# Reshaping a minibinder against a DUF3572 protein

The target is a DUF3572 domain-containing protein from a Hyphomicrobiales bacterium, possibly just one domain of it: MKVVNRLKVPRTKSGLNFQEAETVGAAGFSFLASEPEYFSRFASITGIDLSDVAETAGTREFLGGVLEYLMNDESLLLSFCQNNNFQPASVRSAQLILSGNNSEH

The starting design is a 94-residue minibinder: PSLKEKYRKKFLKQAKEFVDIPDDVEIGEEEFMKRIAKILDLGLKFLQEMNSPRKSELLKLLKELQKAFVRGDVKEAKKLIRKAMKIVKEEPNN

Here is the predicted structure of the unmutated complex.
């Protein structure tokens, strides 16, 4: 019996590298920015000052916070995943990477 | 056409329409937000189809564009979008 190379695994099924996690986080920000109501609610609930967002946007910590916010609202998370063709499990993986659960300091 | 070509064309169309707005034309806050959000969305979708080492370079530009978006900085946004357009145009066709 010959075993050929395994069929491709979806790139979002297993762990992500940092660049992939940052891409998911950046997509989360873009999703929130696409509608003023989304972005306004995000800022209000997380307590983020807009002047601080301008200095911290794109950072690992900020993008992790974006994904954490999305993960706390199932309806919003599913809309985000559908819009970007992500699996919800991949969003959680990206959030864990960006939050530094292994703090690389 | 591939997803890569689909997003290349859509990104470049939206980006060109924005950067070609004359500097003496005032862009309303809502129009600015709508246009930049669309450009970011398409840029990130194209980035996911890239296979070249310039993928990280494009991601860096898109993260800087997010900062320009928050600041409402039209001039910086145009500058960053022009740089992103160059990378998108030059990405090999696979």
């Amino acid at each position: 019996m010959k075993v050929v190379n395994r069929l491709k695994v979806p790139r979002t099924k297993s762990g992500l590298n940092f660049q992939e996690a940052e891409t998911v986080g950046a997509a989360g920000f873009s999703f929130l920015a696409s509608e003023p109501e989304y972005f306004s609610r995000f800022a209000s609930i997380t307590g983020i000052d807009l002047s601080d967002v301008a200095e911290t946007a794109g950072t690992r910590e900020f993008l992790g916070g974006v994904l954490e916010y999305l993960m706390n609202d199932e309806s919003l998370l599913l809309s985000f995943c559908q819009n970007n063709n992500f699996q919800p499990a991949s969003v959680r993986s990206a959030q864990l990477i960006l939050s530094g659960n292994n703090s690389e300091h | 056409p591939s997803l890569k070509e689909k997003y290349r064309k859509k990104f470049l169309k939206q980006a060109k329409e924005f950067v070609d707005i004359p500097d003496d034309v005032e862009i309303g806050e809502e129009e600015f937000m709508k246009r930049i959000a669309k450009i970011l969305d398409l840029g990130l979708k194209f980035l996911q189809e890239m296979n070249s080492p310039r993928k990280s370079e494009l991601l860096k530009l898109l993260k800087e564009l997010q900062k320009a978006f928050v600041r409402g900085d039209v001039k910086e946004a145009k500058k960053l979008i022009r740089k992103a357009m160059k990378i998108v145009k030059e990405e090999p066709n696979n």

The site is mostly helical. Target T23, A26, A27, F29, S30 and A33 form its middle, with acidic E22 nearby and A54, A57, G58 and F86 around it. The binder meets this surface with its second helix (including positions 37 to 48) and its third (including 55 to 71).

All structures and binding effects here are inferred by computation, not observed. Each variant is built on, and compared with, the best design so far, called the template. Substitutions always refer to the binder.

## Q48M and R71L

Q: Binder Q48 lies against target T23 and F86, and R71 against target A54. Briefly: what do Q48M and R71L do to binding?

A: They improve predicted binding, and this variant becomes the template. M48 and L71 keep the same partners. Nonpolar side chains probably suit these neighbors better, though either substitution could be responsible.

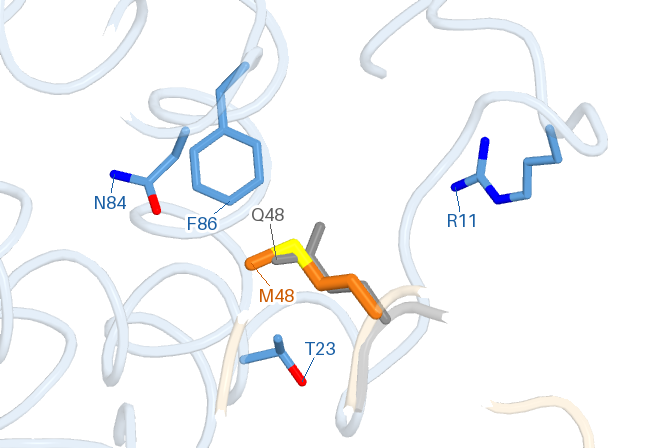
Q48M near target T23 and F86, with the old side chain gray, the new one orange and target residues blue. Dashes in these pictures mark polar contacts in a single prediction; the text goes by what most predictions agree on, which may be fewer bonds.

## M33I

Q: Binder M33, on the second helix, has no lasting contact with the target. Does M33I disrupt association?

A: Yes, predicted association is severely disrupted, with no reliable placement for the binder. The contacts don't explain why, and the template keeps methionine.

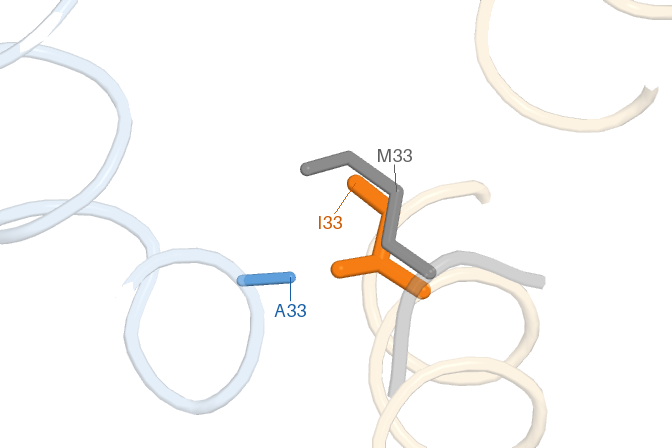
M33I near target A33, overlaid on the earlier pose.

## A37S, L59M and L71F

Q: Binder A37 rests on target A33, L59 skims target Q19, E22, T23 and A26, and L71 meets target A54. Would I regret ordering A37S, L59M and L71F?

A: Probably: predicted binding gets much worse, and the complex becomes uncertain. Serine may be too polar for its spot, or the other replacements may fit poorly, but their effects can't be separated.

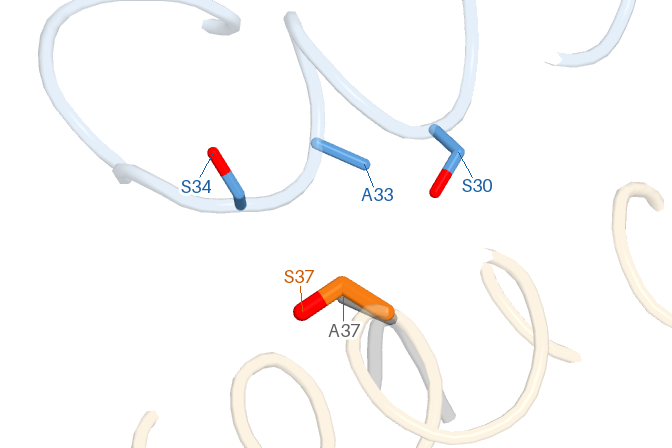
A37S beside target S30, A33 and S34.

## L59A, Q66L and F69Y

Q: Binder L59 is peripheral. Q66 contacts target A26 and F29 and hydrogen-bonds to the A26 backbone, while F69 sits against target F29, A33 and F39. How do L59A, Q66L and F69Y affect binding?

A: They impair it heavily in the prediction, leaving no dependable pose. Tyrosine's hydroxyl might be unwelcome in that nonpolar patch, although the other substitutions remain suspects.

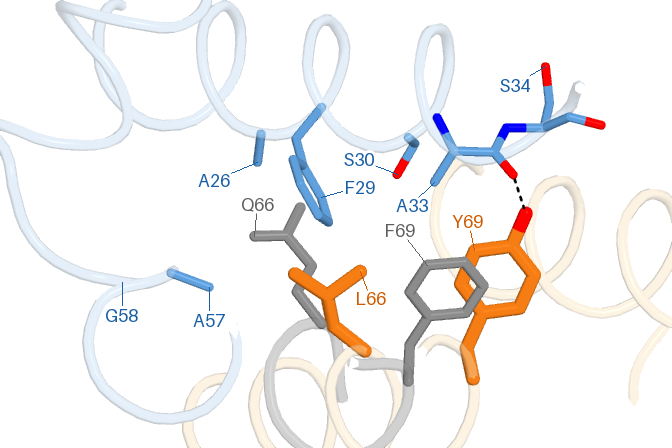
Q66L and F69Y around target A26, F29 and A33.

## D41P and L59I

Q: The backbone of binder D41 hydrogen-bonds to target S30, and L59 grazes the stretch around target Q19. Do D41P and L59I disrupt association?

A: Yes, badly: the modelled binder has no settled position. Proline lacks a backbone NH and tends to kink helices, making it the likelier culprit, though it isn't tested alone.

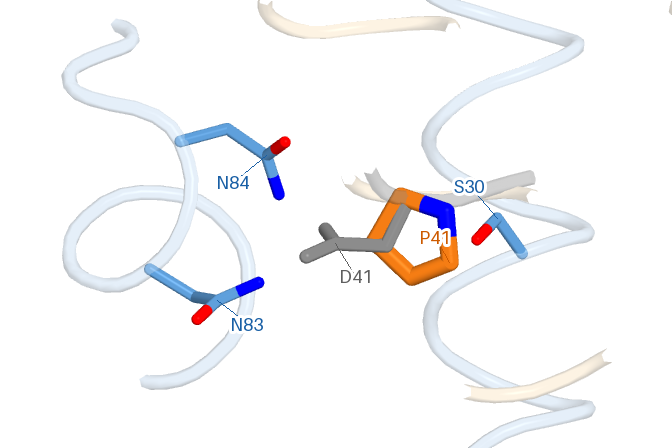
D41P near target S30, N83 and N84, overlaid on the earlier pose.

## D41S, K45Y and K55S

Q: Binder D41 has its backbone bond to target S30, K45 brushes target N83 and N84, and K55 just reaches target Q19. Would I regret ordering D41S, K45Y and K55S?

A: Probably, since expected binding falls sharply and no convincing complex emerges. Such light contacts say little about why. Removing three charges could also affect the binder's own helices.

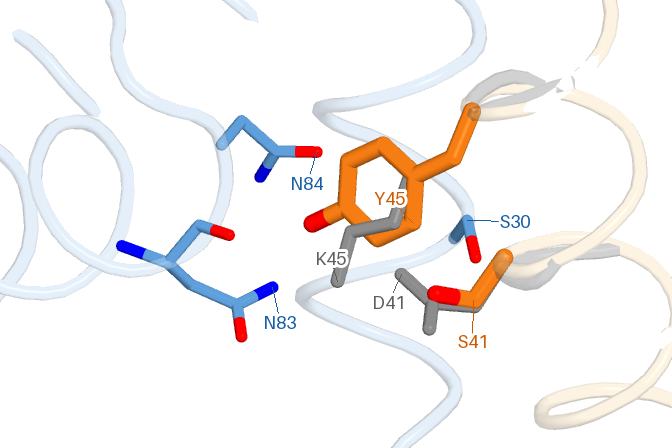
K45Y and D41S near target S30, N83 and N84, overlaid on the earlier pose.

## L40E and K67Q

Q: Binder L40 lightly touches target S30, and K67 leans on target A54. In short, what do L40E and K67Q mean for binding?

A: Predicted binding is far worse, so the template stays. Yet E40 now presses against target S30, while Q67 hydrogen-bonds to the target A54 backbone and meets A57. The cost of bringing a carboxylate into the interface may outweigh these gains.

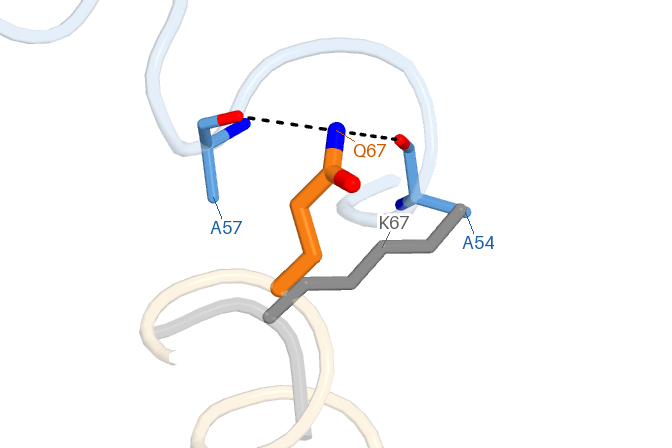
K67Q beside target A54 and A57.

## Q66I

Q: Binder Q66 sits against target A26 and F29, with a hydrogen bond to the A26 backbone. Does Q66I disrupt association?

A: No, predicted association is greatly promoted, and this is the new template. I66 keeps both neighbors without the hydrogen bond. Binder L59 settles against target Q19 and K63 against target E22, while D41 loses its bond to target S30.

Isoleucine probably fits this nonpolar surface well enough to outweigh the lost bonds. Leucine here came with other substitutions, so that variant can't tell us whether the branching matters.

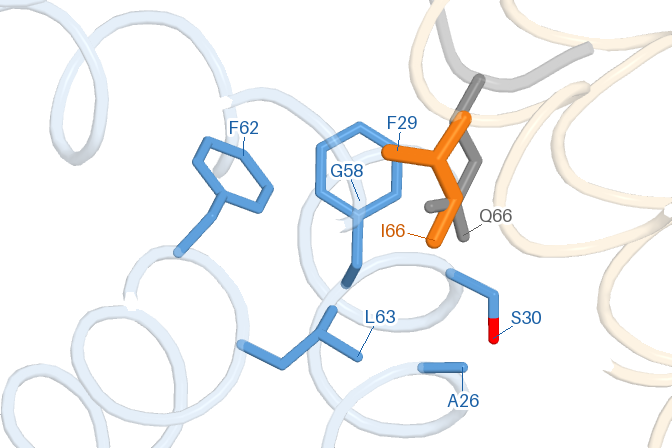
Q66I among target A26, F29, G58, F62 and L63.

## S56E

Q: Binder S56 only grazes target Q19. Is S56E something I'd regret ordering?

A: Not really; predicted binding is about the same, and the template keeps serine. E56 stays just as marginal, presumably leaving its charge comfortably in water.

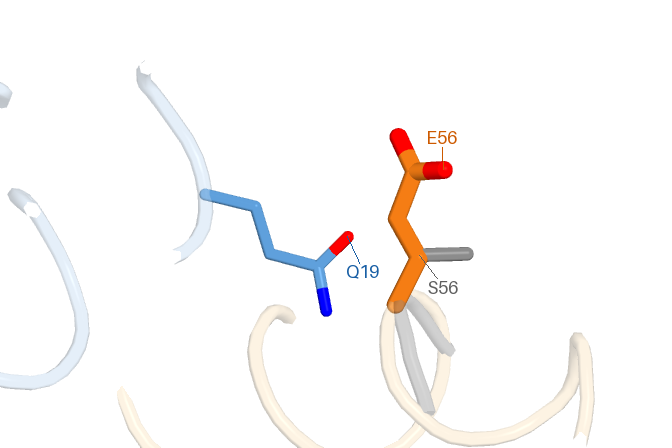
S56E near target Q19.

## M48I, L59M and V70Q

Q: Binder M48 contacts target T23 and F86, L59 target Q19, and V70 target F29 and V53. Briefly: M48I, L59M, V70Q and binding?

A: Computed binding is strongly impaired, and the binder adopts a different pose. I48 now meets target E22 and L63, and M59 meets target T59 and F62. Q70 lies on target A43 and S44, hydrogen-bonding to the S44 backbone. Reshaping contacts at both ends of the interface may have undermined the original fit.

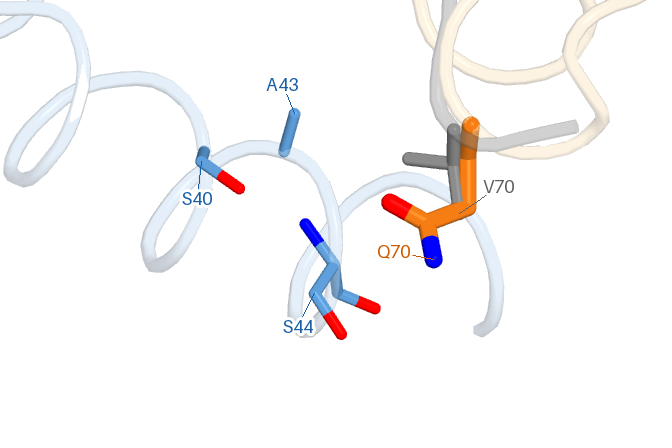
V70Q near target S40, A43 and S44, with the old binder overlaid on the new pose.

## I66D

Q: Binder I66 nestles against target A26 and F29. Does I66D disrupt association?

A: Yes, drastically, with no trustworthy pose predicted. Aspartate would bring a charge against a methyl group and an aromatic ring, which can't replace the water it loses. Together with Q66I, this suggests the spot prefers a nonpolar partner.

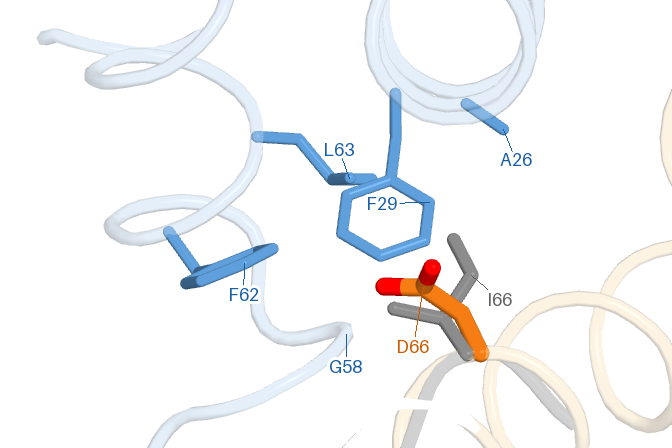
I66D near target A26 and F29, overlaid on the earlier pose.

## L44K, K63R and L71I

Q: Binder L44 covers target A26 and A27. K63 forms a salt bridge with target E22 and touches target L63, and L71 meets target A54. Would I regret ordering L44K, K63R and L71I?

A: Probably: predicted binding is much weaker, and the placement is unreliable. K63R and L71I are chemically conservative, so I suspect the lysine facing two alanines, without being able to isolate it.

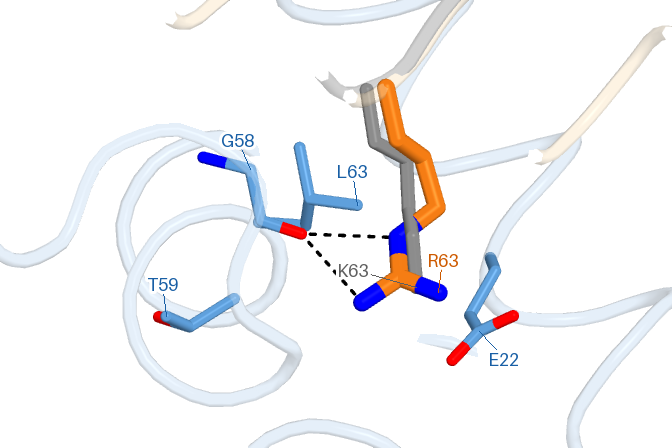
K63R near target E22, G58 and L63.

## M33I, F69L and L71K

Q: In the current template, binder M33 reaches target F39, F69 contacts target F29, A33 and F39, and L71 rests on target A54. What do M33I, F69L and L71K do to binding?

A: They improve it in the prediction, and all three enter the template. I33 touches target A33 and F39, L69 keeps target F29 and F39, and K71 forms a salt bridge with target E55. Binder A37, K63 and I66 pick up target S34, G58 and A57, respectively. Binder K67 loses a hydrogen bond to the target A54 backbone, and V70 leaves target V53.

M33I alone fared badly on an earlier template, so context seems to matter. Perhaps the smaller L69 makes room for it, though no single substitution can claim the gain.

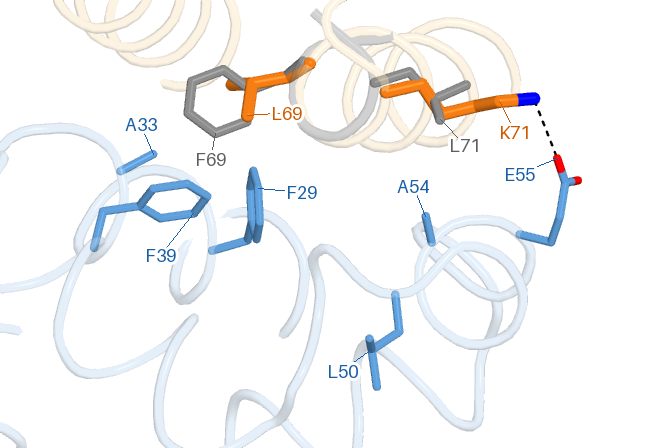
F69L and L71K near target F29, F39, A54 and E55.

## D41V, K55E and K67L

Q: Binder D41 now skims target S30 and N84, and K55 skims target L7, K8 and Q19. K67 touches target A57 and forms a salt bridge with target E55. Do D41V, K55E and K67L disrupt association?

A: Yes, predicted association suffers greatly, and no clear binding mode remains. Leucine can't pair with target E55, which may contribute, as may the other changes in charge.

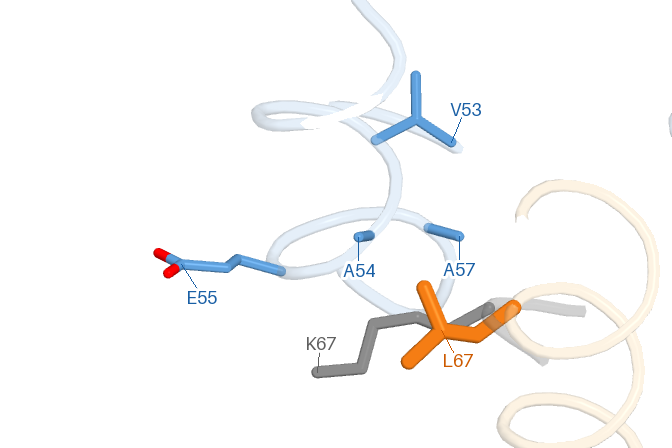
K67L near target A54, E55 and A57.

## K63W and K67Y

Q: Binder K63 pairs with target E22 and lies along target G58 and L63, while K67 pairs with target E55 beside A57. Would I regret ordering K63W and K67Y?

A: Probably. Expected binding drops steeply, and the binder can't be placed with any certainty. Neither aromatic can form a salt bridge, and their bulk may crowd the interface.

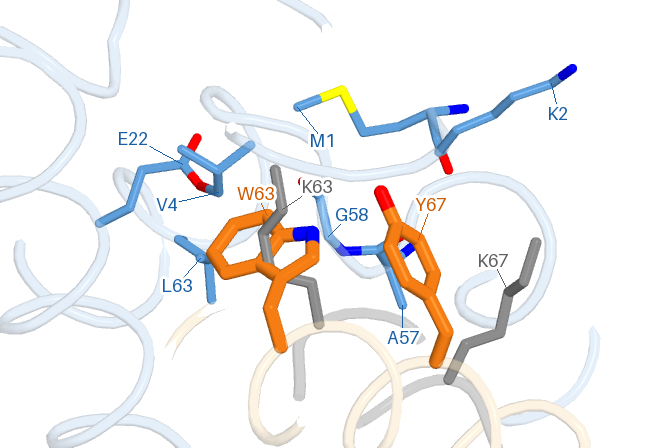
K63W and K67Y near target E22, A57, G58 and L63.

## K34W and K67R

Q: Binder K34 brushes target A33 and S34, and K67 contacts target A57 and E55, pairing with the latter. Briefly: K34W, K67R and binding?

A: There is little predicted effect, so the template stands. W34 makes no consistent target contact, and binder A37 loses target S34. R67 still lies against target E55 and A57, but without the salt bridge. That bond therefore looks dispensable, at least while a long, positive side chain remains.

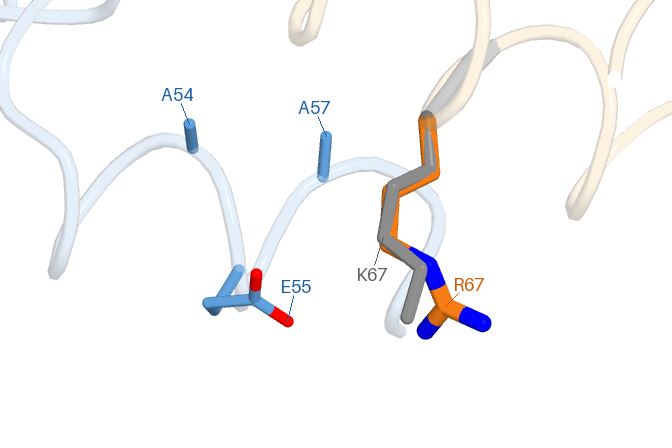
K67R beside target A54, E55 and A57.

## L44R and I66V

Q: Binder L44 covers target T23, A26 and A27, and I66 fits among target A26, F29, A57 and G58. Do L44R and I66V disrupt association?

A: Yes, severely, and the predicted pose is no longer credible. Arginine, like lysine before it, puts a charge against a largely nonpolar patch, while valine may underfill isoleucine's space. Either could account for the loss.

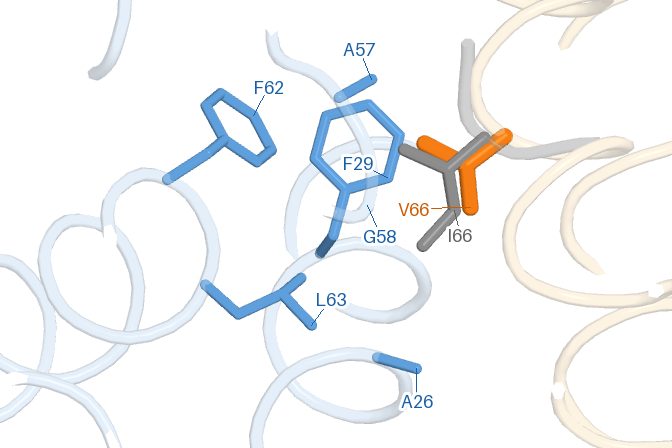
I66V among target A26, F29, A57 and G58.

## K55L

Q: Binder K55 makes glancing contact with target L7, K8 and Q19. Is K55L something I'd regret ordering?

A: Probably; predicted binding gets worse, and the template keeps lysine. L55 does settle against target L7. Binder S56 also gains a hydrogen bond to target Q19, V70 reaches target L50, and K71 touches target A54. However, binder A37, L69 and V70 lose target S34, F39 and I48, respectively. The new edge contact may shift the binder at the expense of packing elsewhere.

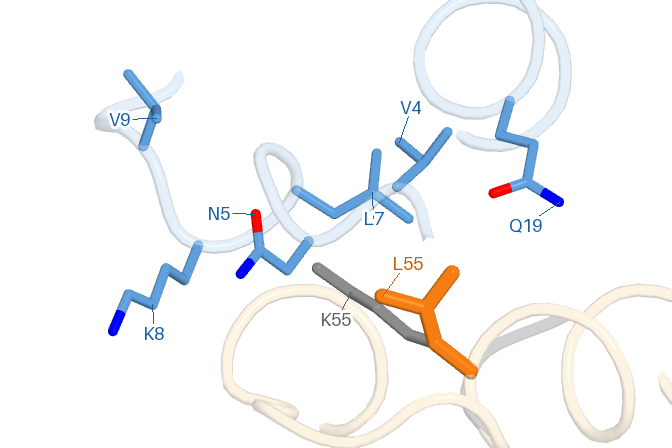
K55L near target L7, K8 and Q19.

## The resulting design

The best design is the template formed by M33I, F69L and L71K: PSLKEKYRKKFLKQAKEFVDIPDDVEIGEEEFIKRIAKILDLGLKFLMEMNSPRKSELLKLLKELIKALVKGDVKEAKKLIRKAMKIVKEEPNN

Relative to the start, it carries M33I, Q48M, Q66I, F69L and R71K. Its predicted binding is far better, and its interface is modelled with confidence.

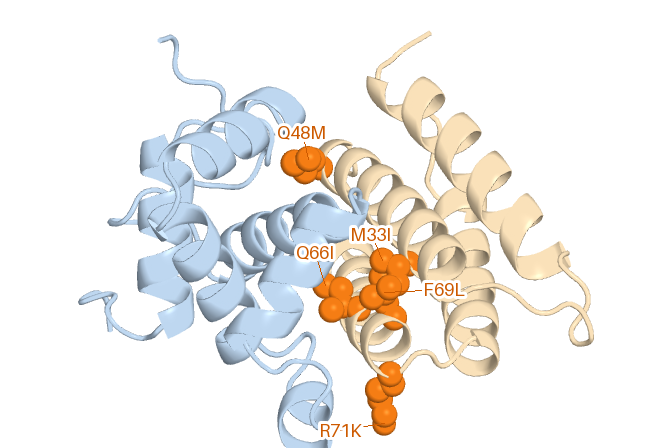
The whole final complex, with the target pale blue, the binder pale orange and side chains that differ from the start as orange spheres.

## What this target wants

The predictions favor a nonpolar center. The clearest evidence is at binder position 66, against target A26 and F29, where isoleucine does far better than glutamine or aspartate.

Around it, binder L44 covers target T23, A26 and A27, and M48 reaches target L7, T23 and F86. Binder L40, L69 and V70 gather around target F29, while I33 and A37 meet target A33. The favored side chains here are aliphatic or methionine, although evidence for most comes from combined substitutions.

At the rim, the predictions favor long, positive side chains: binder K63 facing target E22, and K67 and K71 facing target E55. Arginine appears tolerable at binder position 67, as does glutamate at the peripheral position 56.

They argue against charge at binder position 66 and, less directly, against charge at 40 or 44, proline at 41, and aromatics replacing K63 and K67 together. Extra contacts are not enough on their own: leucine at binder position 55 reaches a new nonpolar partner and still lowers predicted binding.